Fitting a two-helix minibinder to a PRELI/MSF1 protein

A glutamate, carrying its charge among valines and phenylalanines, is the most distinctive residue of this site. The target is a PRELI/MSF1 domain-containing protein from Endocarpon pusillum, possibly just one domain of it. Every structure and binding outcome here is computed, and none is measured.

Target sequence: MKVFASDCTFDYSWEEVSTANWRKYCPWNDKSPHVMAVDTLSRRIEPDTGILRTERLITCQQNAPQWVVSLLGGGTTSHVYEVSYVDPASKKVTMCSTNLTWSNVLSVRETVTYQPSKTDPLRKTDFSQDAKITALCGGWQKVKAKIEEASVERFRENAKRGREGFEAVLEMSRRVFGEQRELELRQQQQMVA

Starting binder, 63 residues: KKKKKNSHSFSAYFAQSVQFLEMLIMLLIRISDKNGLDEDEVEELLDVLIEIFKKYMDEIEKQ

Predicted structure:
């Protein structure tokens, strides 16, 4: 088992981050070309805490060279299970993801959290990510270790891309949100007058 | 902004990372089983597959 971990801070409030995270599946958001479907399996608000729990199934089919598709026997579809928790009382978003496809040869469990920054809680959000990666290939300890090392490297590269991509979503959301709030403030001022 | 509109969510990058690894491992297993490879040969194959997949992913990202 190898663990990838990464932390960063976004120059956006928790409210902006939690809203943008909810909008990641909206039509105006950029779609990943390898994501074929996102299915919401359940959504529920815990009555005592107000925590919003959402279960999703993400279906992926990445374009691969034809020789890869042929060797794999055609199918390169994979499924990912995601559970998200939005806790407005503690201002915490937690997302837990795991692979369902080929889970007998590879186990990946990822946890992502967003919380208000320790240093500037009104304007910034702390992000934390970790992934536990276990190769389950029998009998080949050097090969298992090398697969797990390559996996950590791949997750590190994609974590950078994920942060950049989410930053772009946050920038777009701030622009849209700012325009709407200015309109609402003008309307309120006109009603008072 | 100066950036392209093709940004992805963290869930999409998780799925992409996992799918990359799944394809790599499945190819490794199928080629190894078909050809009866020993551990040293499997390790050499893994090195080759890692480089091929890394190069292919770099080309997709340039899109």
């Amino acid at each position: 088992m190898k663990v990838f971990a990464s932390d960063c801070t976004f120059d956006y409030s928790w409210e902006e981050v939690s809203t943008a995270n909810w909008r990641k599946y909206c039509p105006w958001n950029d779609k990943s070309p390898h994501v074929m479907a996102v299915d919401t399996l359940s959504r529920r608000i815990e009555p005592d805490t107000g925590i919003l729990r959402t279960e999703r199934l993400i279906t992926c089919q990445q374009n691969a060279p034809q020789w890869v598709v042929s060797l794999l026997g055609g199918g390169t579809t994979s499924h990912v299970y995601e559970v998200s928790y939005v806790d407005p009382a503690s201002k915490k978003v937690t997302m837990c993801s795991t692979n369902l496809t080929w889970s007998n040869v590879l186990s990946v469990r990822e946890t992502v959290t967003y919380q208000p920054s320790k240093t500037d809680p009104l304007r910034k959000t702390d992000f934390s990510q970790d992934a536990k990666i276990t190769a389950l290939c029998g009998g080949w300890q050097k090969v298992k270790a090398k697969i797990e090392e390559a996996s950590v490297e791949r997750f590190r590269e994609n974590a950078k891309r994920g942060r950049e991509g989410f930053e772009a979503v946050l920038e777009m959301s701030r622009r849209v949100f700012g325009e709407q709030r200015e309109l609402e403030l003008r309307q309120q001022q006109q009603m008072v007058a | 902004k100066k950036k392209k509109k093709n940004s992805h969510s963290f869930s999409a990058y998780f799925a992409q990372s996992v799918q990359f690894l799944e394809m790599l491992i499945m190819l490794l297993i199928r080629i190894s089983d078909k050809n009866g490879l020993d551990e040293d040969e499997v390790e050499e194959l893994l090195d080759v597959l890692i480089e091929i997949f890394k190069k292919y992913m770099d080309e997709i990202e340039k899109q």

That glutamate is the target's Glu110. Each trial mutates the working design, the best binder so far, and is judged against it.

Trial 1. How does combining F14E, I29L, F53I and I60A affect the binder? Prediction: it probably underperforms the working design. Binder Phe14, in the first helix, rests against target Val80, Val108, Glu110 and Phe155. Glutamate gains a hydrogen bond to target Gln129 but gives up most of that packing and sits beside Glu110, where like charges plausibly repel. Binder position 53 also loses target Val68, so the cost may be shared.

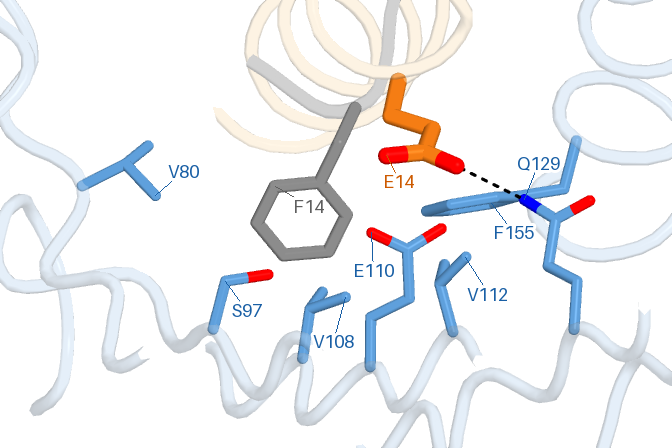
F14E beside target Val108, Glu110, Gln129 and Phe155, with the old side chain gray, the new one orange and target residues blue. Only one of the repeated predictions is pictured each time, with dashes for its possible hydrogen bonds; the description keeps to bonds found in a majority of the models.

Trial 2. Does the variant with I29R and E43I bind more tightly? Prediction: no, about as tightly. Binder Arg29 keeps its contact with target Val105. In the second helix, Ile43 trades a salt bridge to target Lys146 for packing against Lys142, Val143 and Lys146, which may compensate.

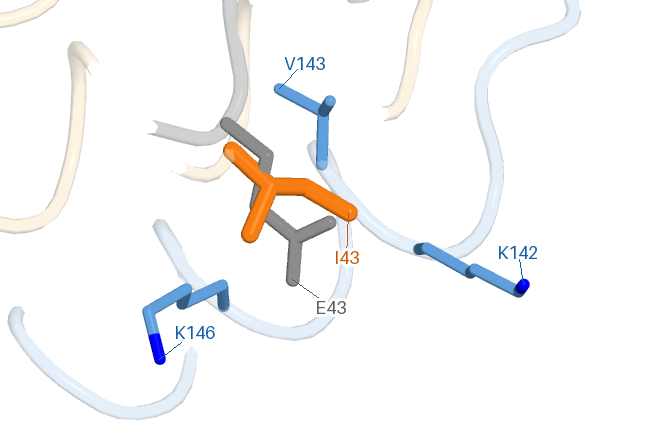
E43I with target Lys142, Val143 and Lys146.

Trial 3. Is K54N worth making? Prediction: not for binding; no change is expected. Binder Lys54 has no lasting partner, while asparagine hydrogen-bonds to target Arg154. Binder Glu61 meanwhile loses its salt bridge to that arginine, perhaps cancelling the benefit.

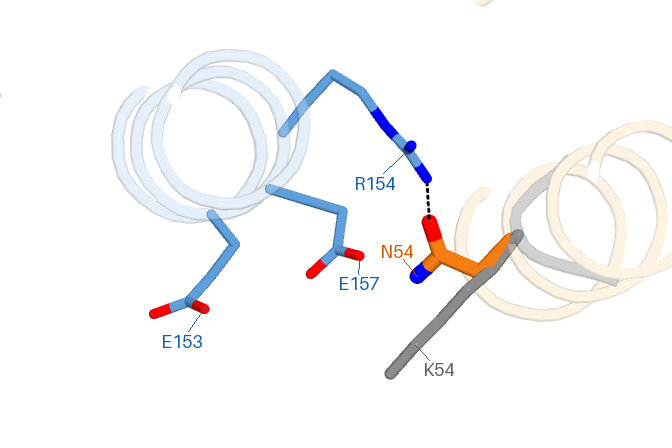
K54N with target Glu153, Arg154 and Glu157.

Trial 4. Are F14N and Q19T together a gain or a loss? Prediction: seemingly a loss. Binder Asn14 hydrogen-bonds to target Glu110 but leaves Val80, Ser97, Thr98 and Val108, an uncovered surface that may be costly. Binder Thr19 swaps hydrogen bonds to the backbone of target Gln62 and Thr76 for one to Ser78.

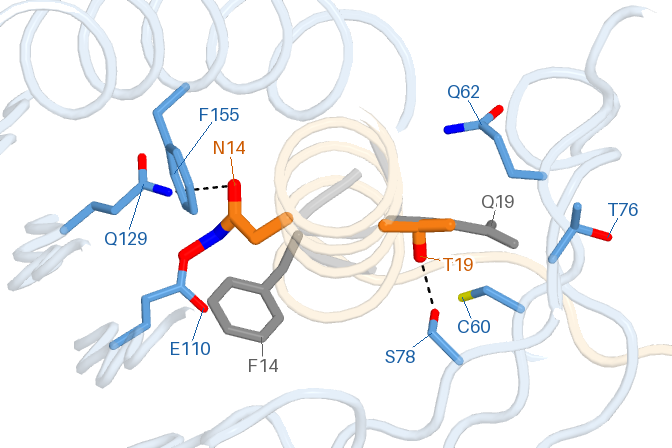
F14N and Q19T with target Gln62, Thr76, Ser78, Glu110 and Phe155.

Trial 5. Is binding enhanced by H8P with Y13D? Prediction: yes, enhanced, and both are carried forward. Binder Pro8, in the loop before the first helix, loses histidine's hydrogen bond to target Ser32. Binder Asp13 gives up tyrosine's packing against target Asn158, Arg161 and Gly162. Such losses do not explain a gain, though the helix may seat differently, since binder Val18 now reaches target Phe155.

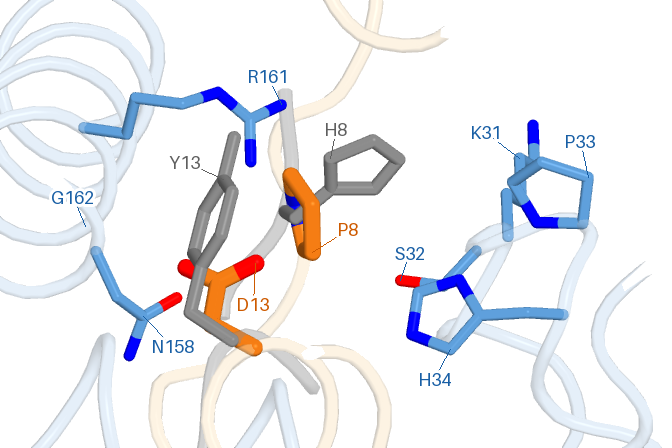
H8P and Y13D with target Ser32, Asn158, Arg161 and Gly162.

Trial 6. Is the set F14V, Q19E, E39D and D40E favourable? Prediction: strongly unfavourable. Binder Val14 covers less than phenylalanine and cannot hydrogen-bond to target Glu110 through its side chain. Binder Glu19 finds new hydrogen bonds, but the shorter Asp39 loses those to the target's Gln141 and Lys142 backbone and only grazes Trp140. Both helices give something up, and neither loss is isolated.

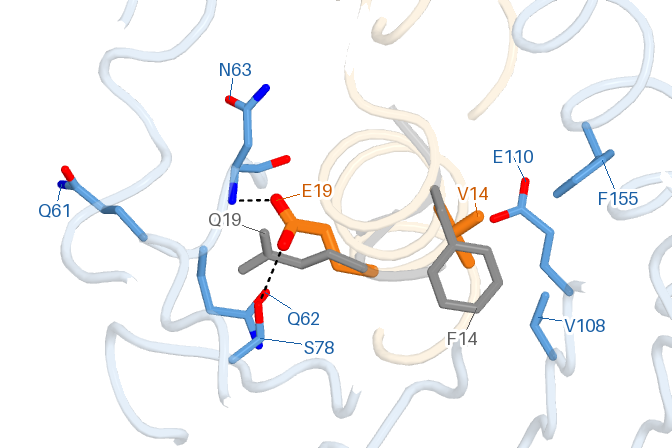
F14V and Q19E with target Asn63, Ser78, Val108, Glu110 and Phe155.

Trial 7. How does S9N affect the binder? Prediction: it probably matches the working design. The binder's loop serine has no steady partner, and asparagine merely brushes target Lys24 and Pro27, apparently too lightly to matter.

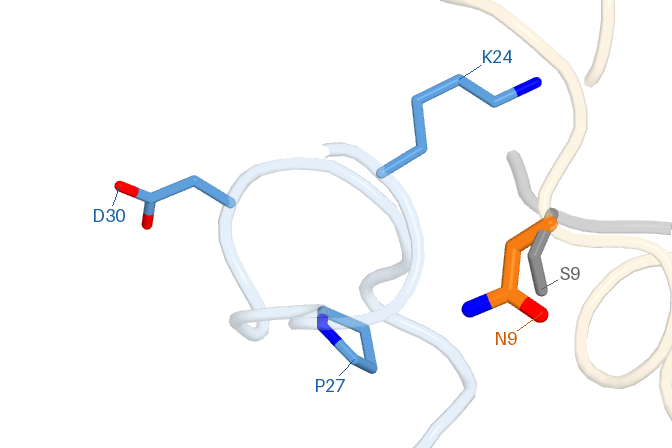
S9N with target Lys24, Pro27 and Asp30.

Trial 8. Do N6L, Q19T, M26Q and Y56H tighten binding? Prediction: no, they loosen it. Binder Thr19 again trades its bonds to the target backbone for one to Ser78. Binder Gln26 keeps target Trp102 but exchanges Val105 for Leu72, His56 preserves tyrosine's contacts, and Leu6 hardly engages. No single cause stands out.

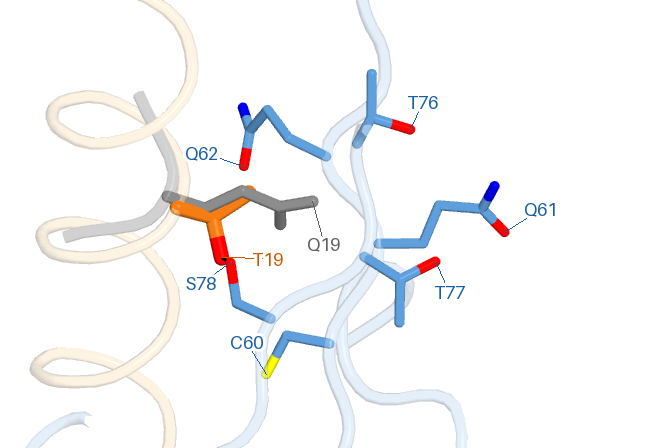
Q19T with target Gln62, Thr76 and Ser78.

Trial 9. Are Q16L and F20V worth making? Prediction: not for binding, which should stay about level. Binder Leu16 loses a hydrogen bond to target Gln62 but lies against His34 and Asn63. Binder Val20 no longer reaches Gln62, suggesting that the ring contributes little in this pose.

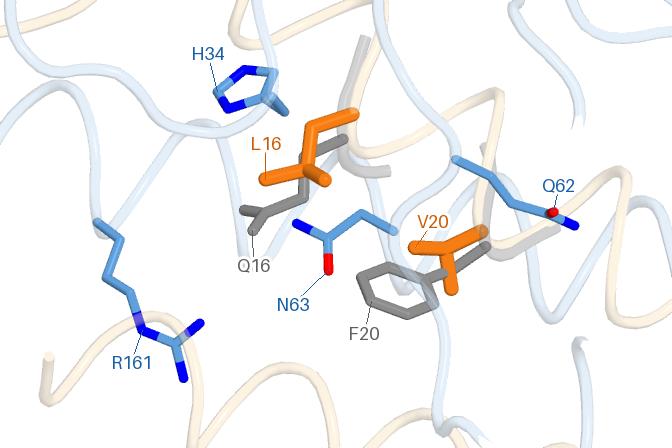
Q16L and F20V with target His34, Gln62 and Asn63.

Trial 10. Do F14N, A15M, M26Q and Y56H amount to a gain or a loss? Prediction: seemingly a gain, and all four join the working design. Binder Asn14 hydrogen-bonds to target Glu110 and Asn158, while Met15 spreads over Val80, Ser97, Thr98, Asn99 and Val108, much of phenylalanine's former ground. Binder Ser11 also bonds to Glu110, and Gln26 and His56 sit much as in trial 8. Methionine plausibly supplies the packing missing in trial 4, though no variant tests it alone.

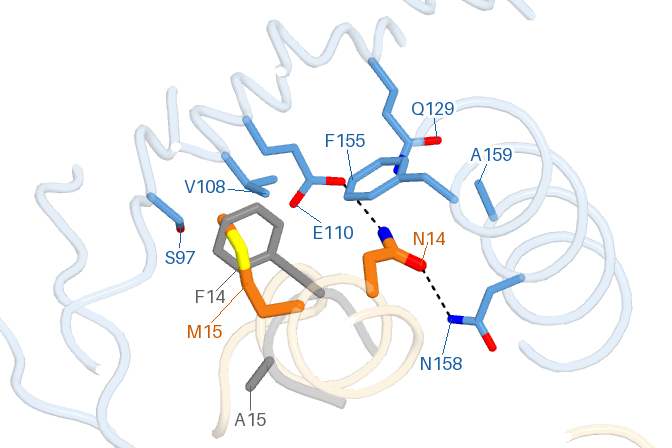
F14N and A15M with target Ser97, Val108, Glu110, Phe155 and Asn158.

Trial 11. Is binding enhanced by F10L? Prediction: no, essentially unaltered. Binder Phe10 nestles among target Lys24, Val112, Phe127 and Gly162, whereas leucine only skims Lys24 and Tyr25. The contacts do not explain why so much lost packing costs so little.

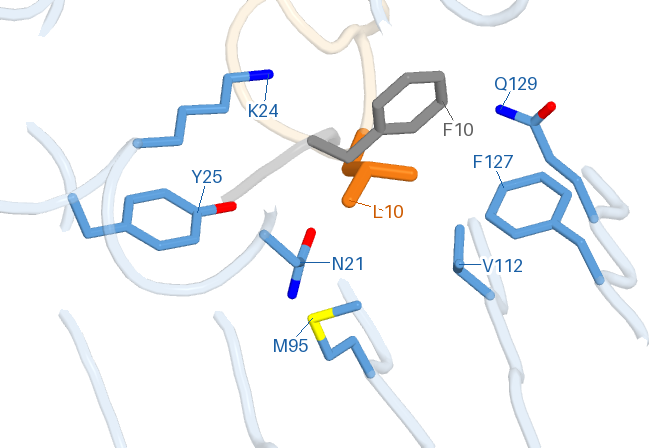
F10L with target Lys24, Tyr25, Val112 and Phe127.

Trial 12. Is S11V with F20L favourable? Prediction: strongly unfavourable. Binder Ser11 hydrogen-bonds to target Ser97 and Glu110; valine has no hydroxyl and holds no steady contact. Binder Phe20 by now lies against target Ala64, Pro65 and Val68, and leucine keeps only Ala64. Either loss could unsettle the first helix.

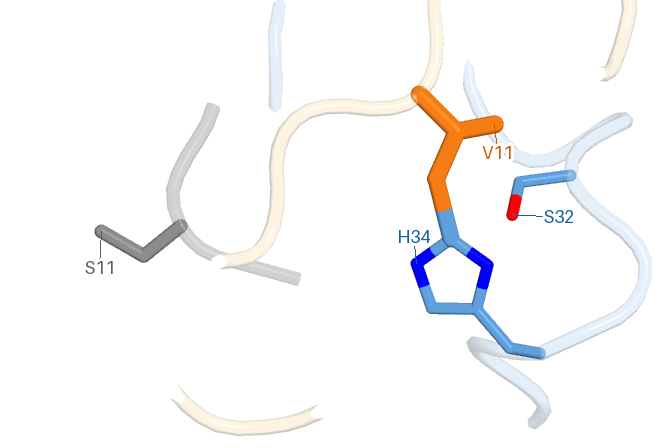
S11V with target Ser32 and His34, the old binder overlaid on the new pose.

Trial 13. How does E61D affect the binder? Prediction: it probably outperforms the working design, and it is kept. Near the end of the binder's second helix, aspartate retains glutamate's salt bridges to target Arg154 and Arg161. A shorter side chain may give up less freedom on pairing, but the contacts alone do not account for the gain.

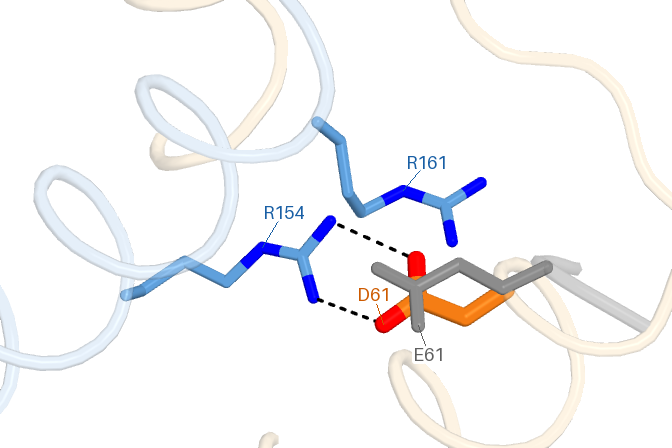
E61D with target Arg154 and Arg161.

Trial 14. Does the S11T variant bind more tightly? Prediction: no, about as tightly. Binder Thr11 keeps the hydrogen bond to target Ser97 and rests against Glu110 instead of bonding to it. Threonine is shaped like valine, so this hints that the hydroxyl matters in trial 12.

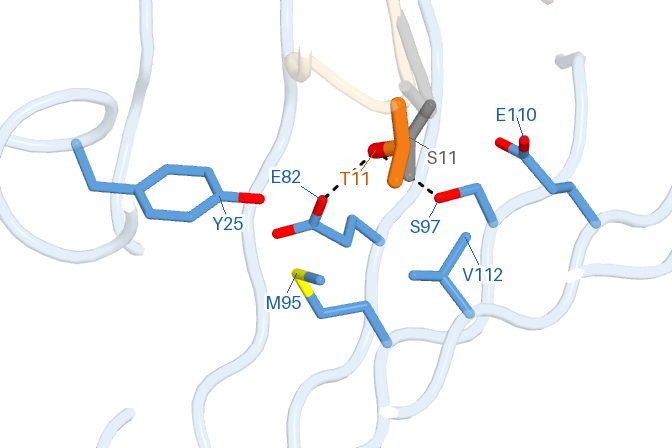
S11T with target Ser97, Glu110 and Val112.

Trial 15. Are F10L, L21F, I29L and F53G worth making? Prediction: probably not; binding is expected to fall. Binder Leu10 leaves target Tyr114, Phe127 and Phe166, although F10L alone is neutral in trial 11. Binder Phe21 trades target Ser151 for Arg154, Leu29 loosens from Cys137, and Gly53 loses Arg154. Glycine also tends to destabilize helices, which may contribute.

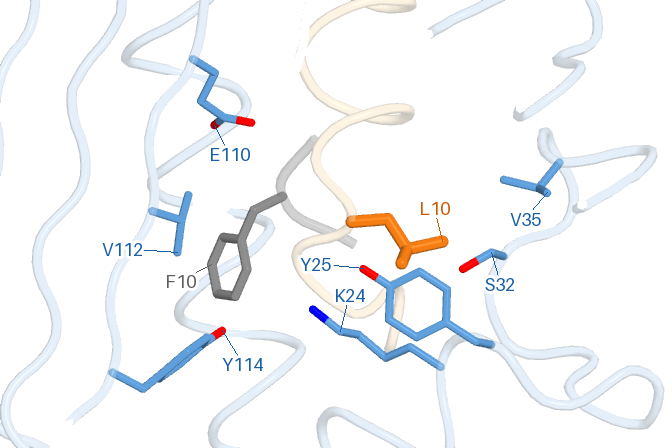
F10L with target Lys24, Tyr25, Val112 and Tyr114.

Trial 16. Is Q19T by itself a gain or a loss? Prediction: seemingly neither; a wash. Binder Thr19 keeps target Gln62 but loses glutamine's hydrogen bond to Ser78, which appears dispensable here. This points toward the other mutations in trials 4 and 8, although those start from different designs.

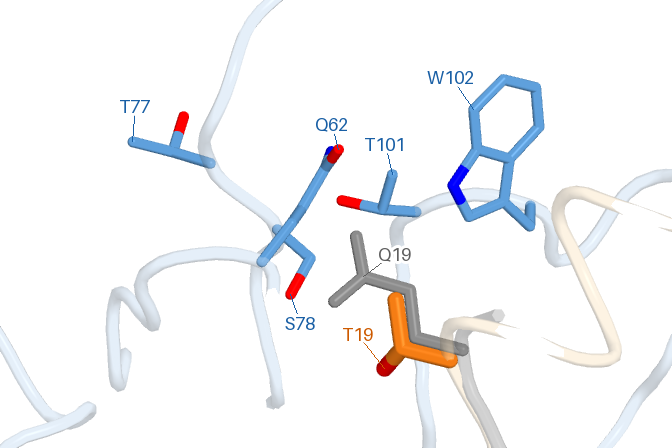
Q19T with target Gln62, Thr77 and Ser78.

Trial 17. Is binding enhanced by N6G, F10L, L37R and E43K? Prediction: no, diminished. Binder Gly6 and Arg37 scarcely meet the target, and Leu10 keeps only target Phe127 and Gly162. Binder Lys43 forfeits salt bridges to target Lys142 and Lys146, and binder Asp47 loses its own to Lys146. Since isoleucine is tolerated at 43 in trial 2, repulsion is a likelier culprit than a missing bridge alone.

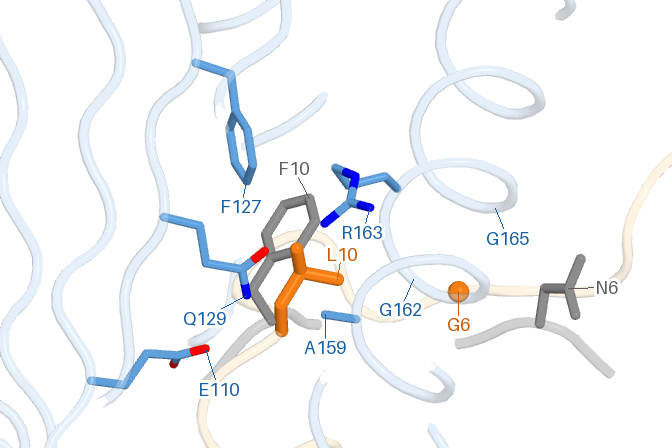
F10L and N6G with target Phe127, Gly162, Arg163 and Gly165.

The best design is that of trial 13, carrying H8P, Y13D, F14N, A15M, M26Q, Y56H and E61D. It is predicted to bind far better than the start, with a confidently modelled interface.

Final binder: KKKKKNSPSFSADNMQSVQFLEMLIQLLIRISDKNGLDEDEVEELLDVLIEIFKKHMDEIDKQ

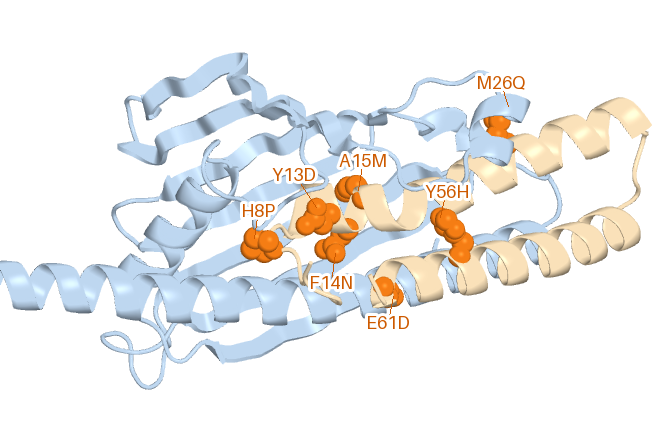
The whole final complex, with the target pale blue, the binder pale orange and side chains that differ from the start as orange spheres.

What, then, does this target want? Around its Glu110, the predictions favor a small hydroxyl side chain at binder position 11 and asparagine at 14, accompanied by methionine at 15 to cover target Val80 and Val108. They favor acidic binder residues facing the target's basic ones: aspartate at 61 for Arg154 and Arg161, and, less firmly, acids at 43 and 47 for Lys142 and Lys146.

Hydrophobic side chains carry much of the remaining modelled interface. Binder Phe20, Met23 and Leu27 cover the target from Ala64 to Leu72, while binder Val42, Leu46 and Ile50 follow it from Trp140 to Ala150. Binder positions 9, 10, 19 and 54 each tolerate the single mutation tried.

The predictions discourage an acid at binder position 14, shrinking that residue without covering the vacated surface, valine at 11, lysine at 43 and glycine at 53. Each warning comes from combined mutations, so each remains an inference.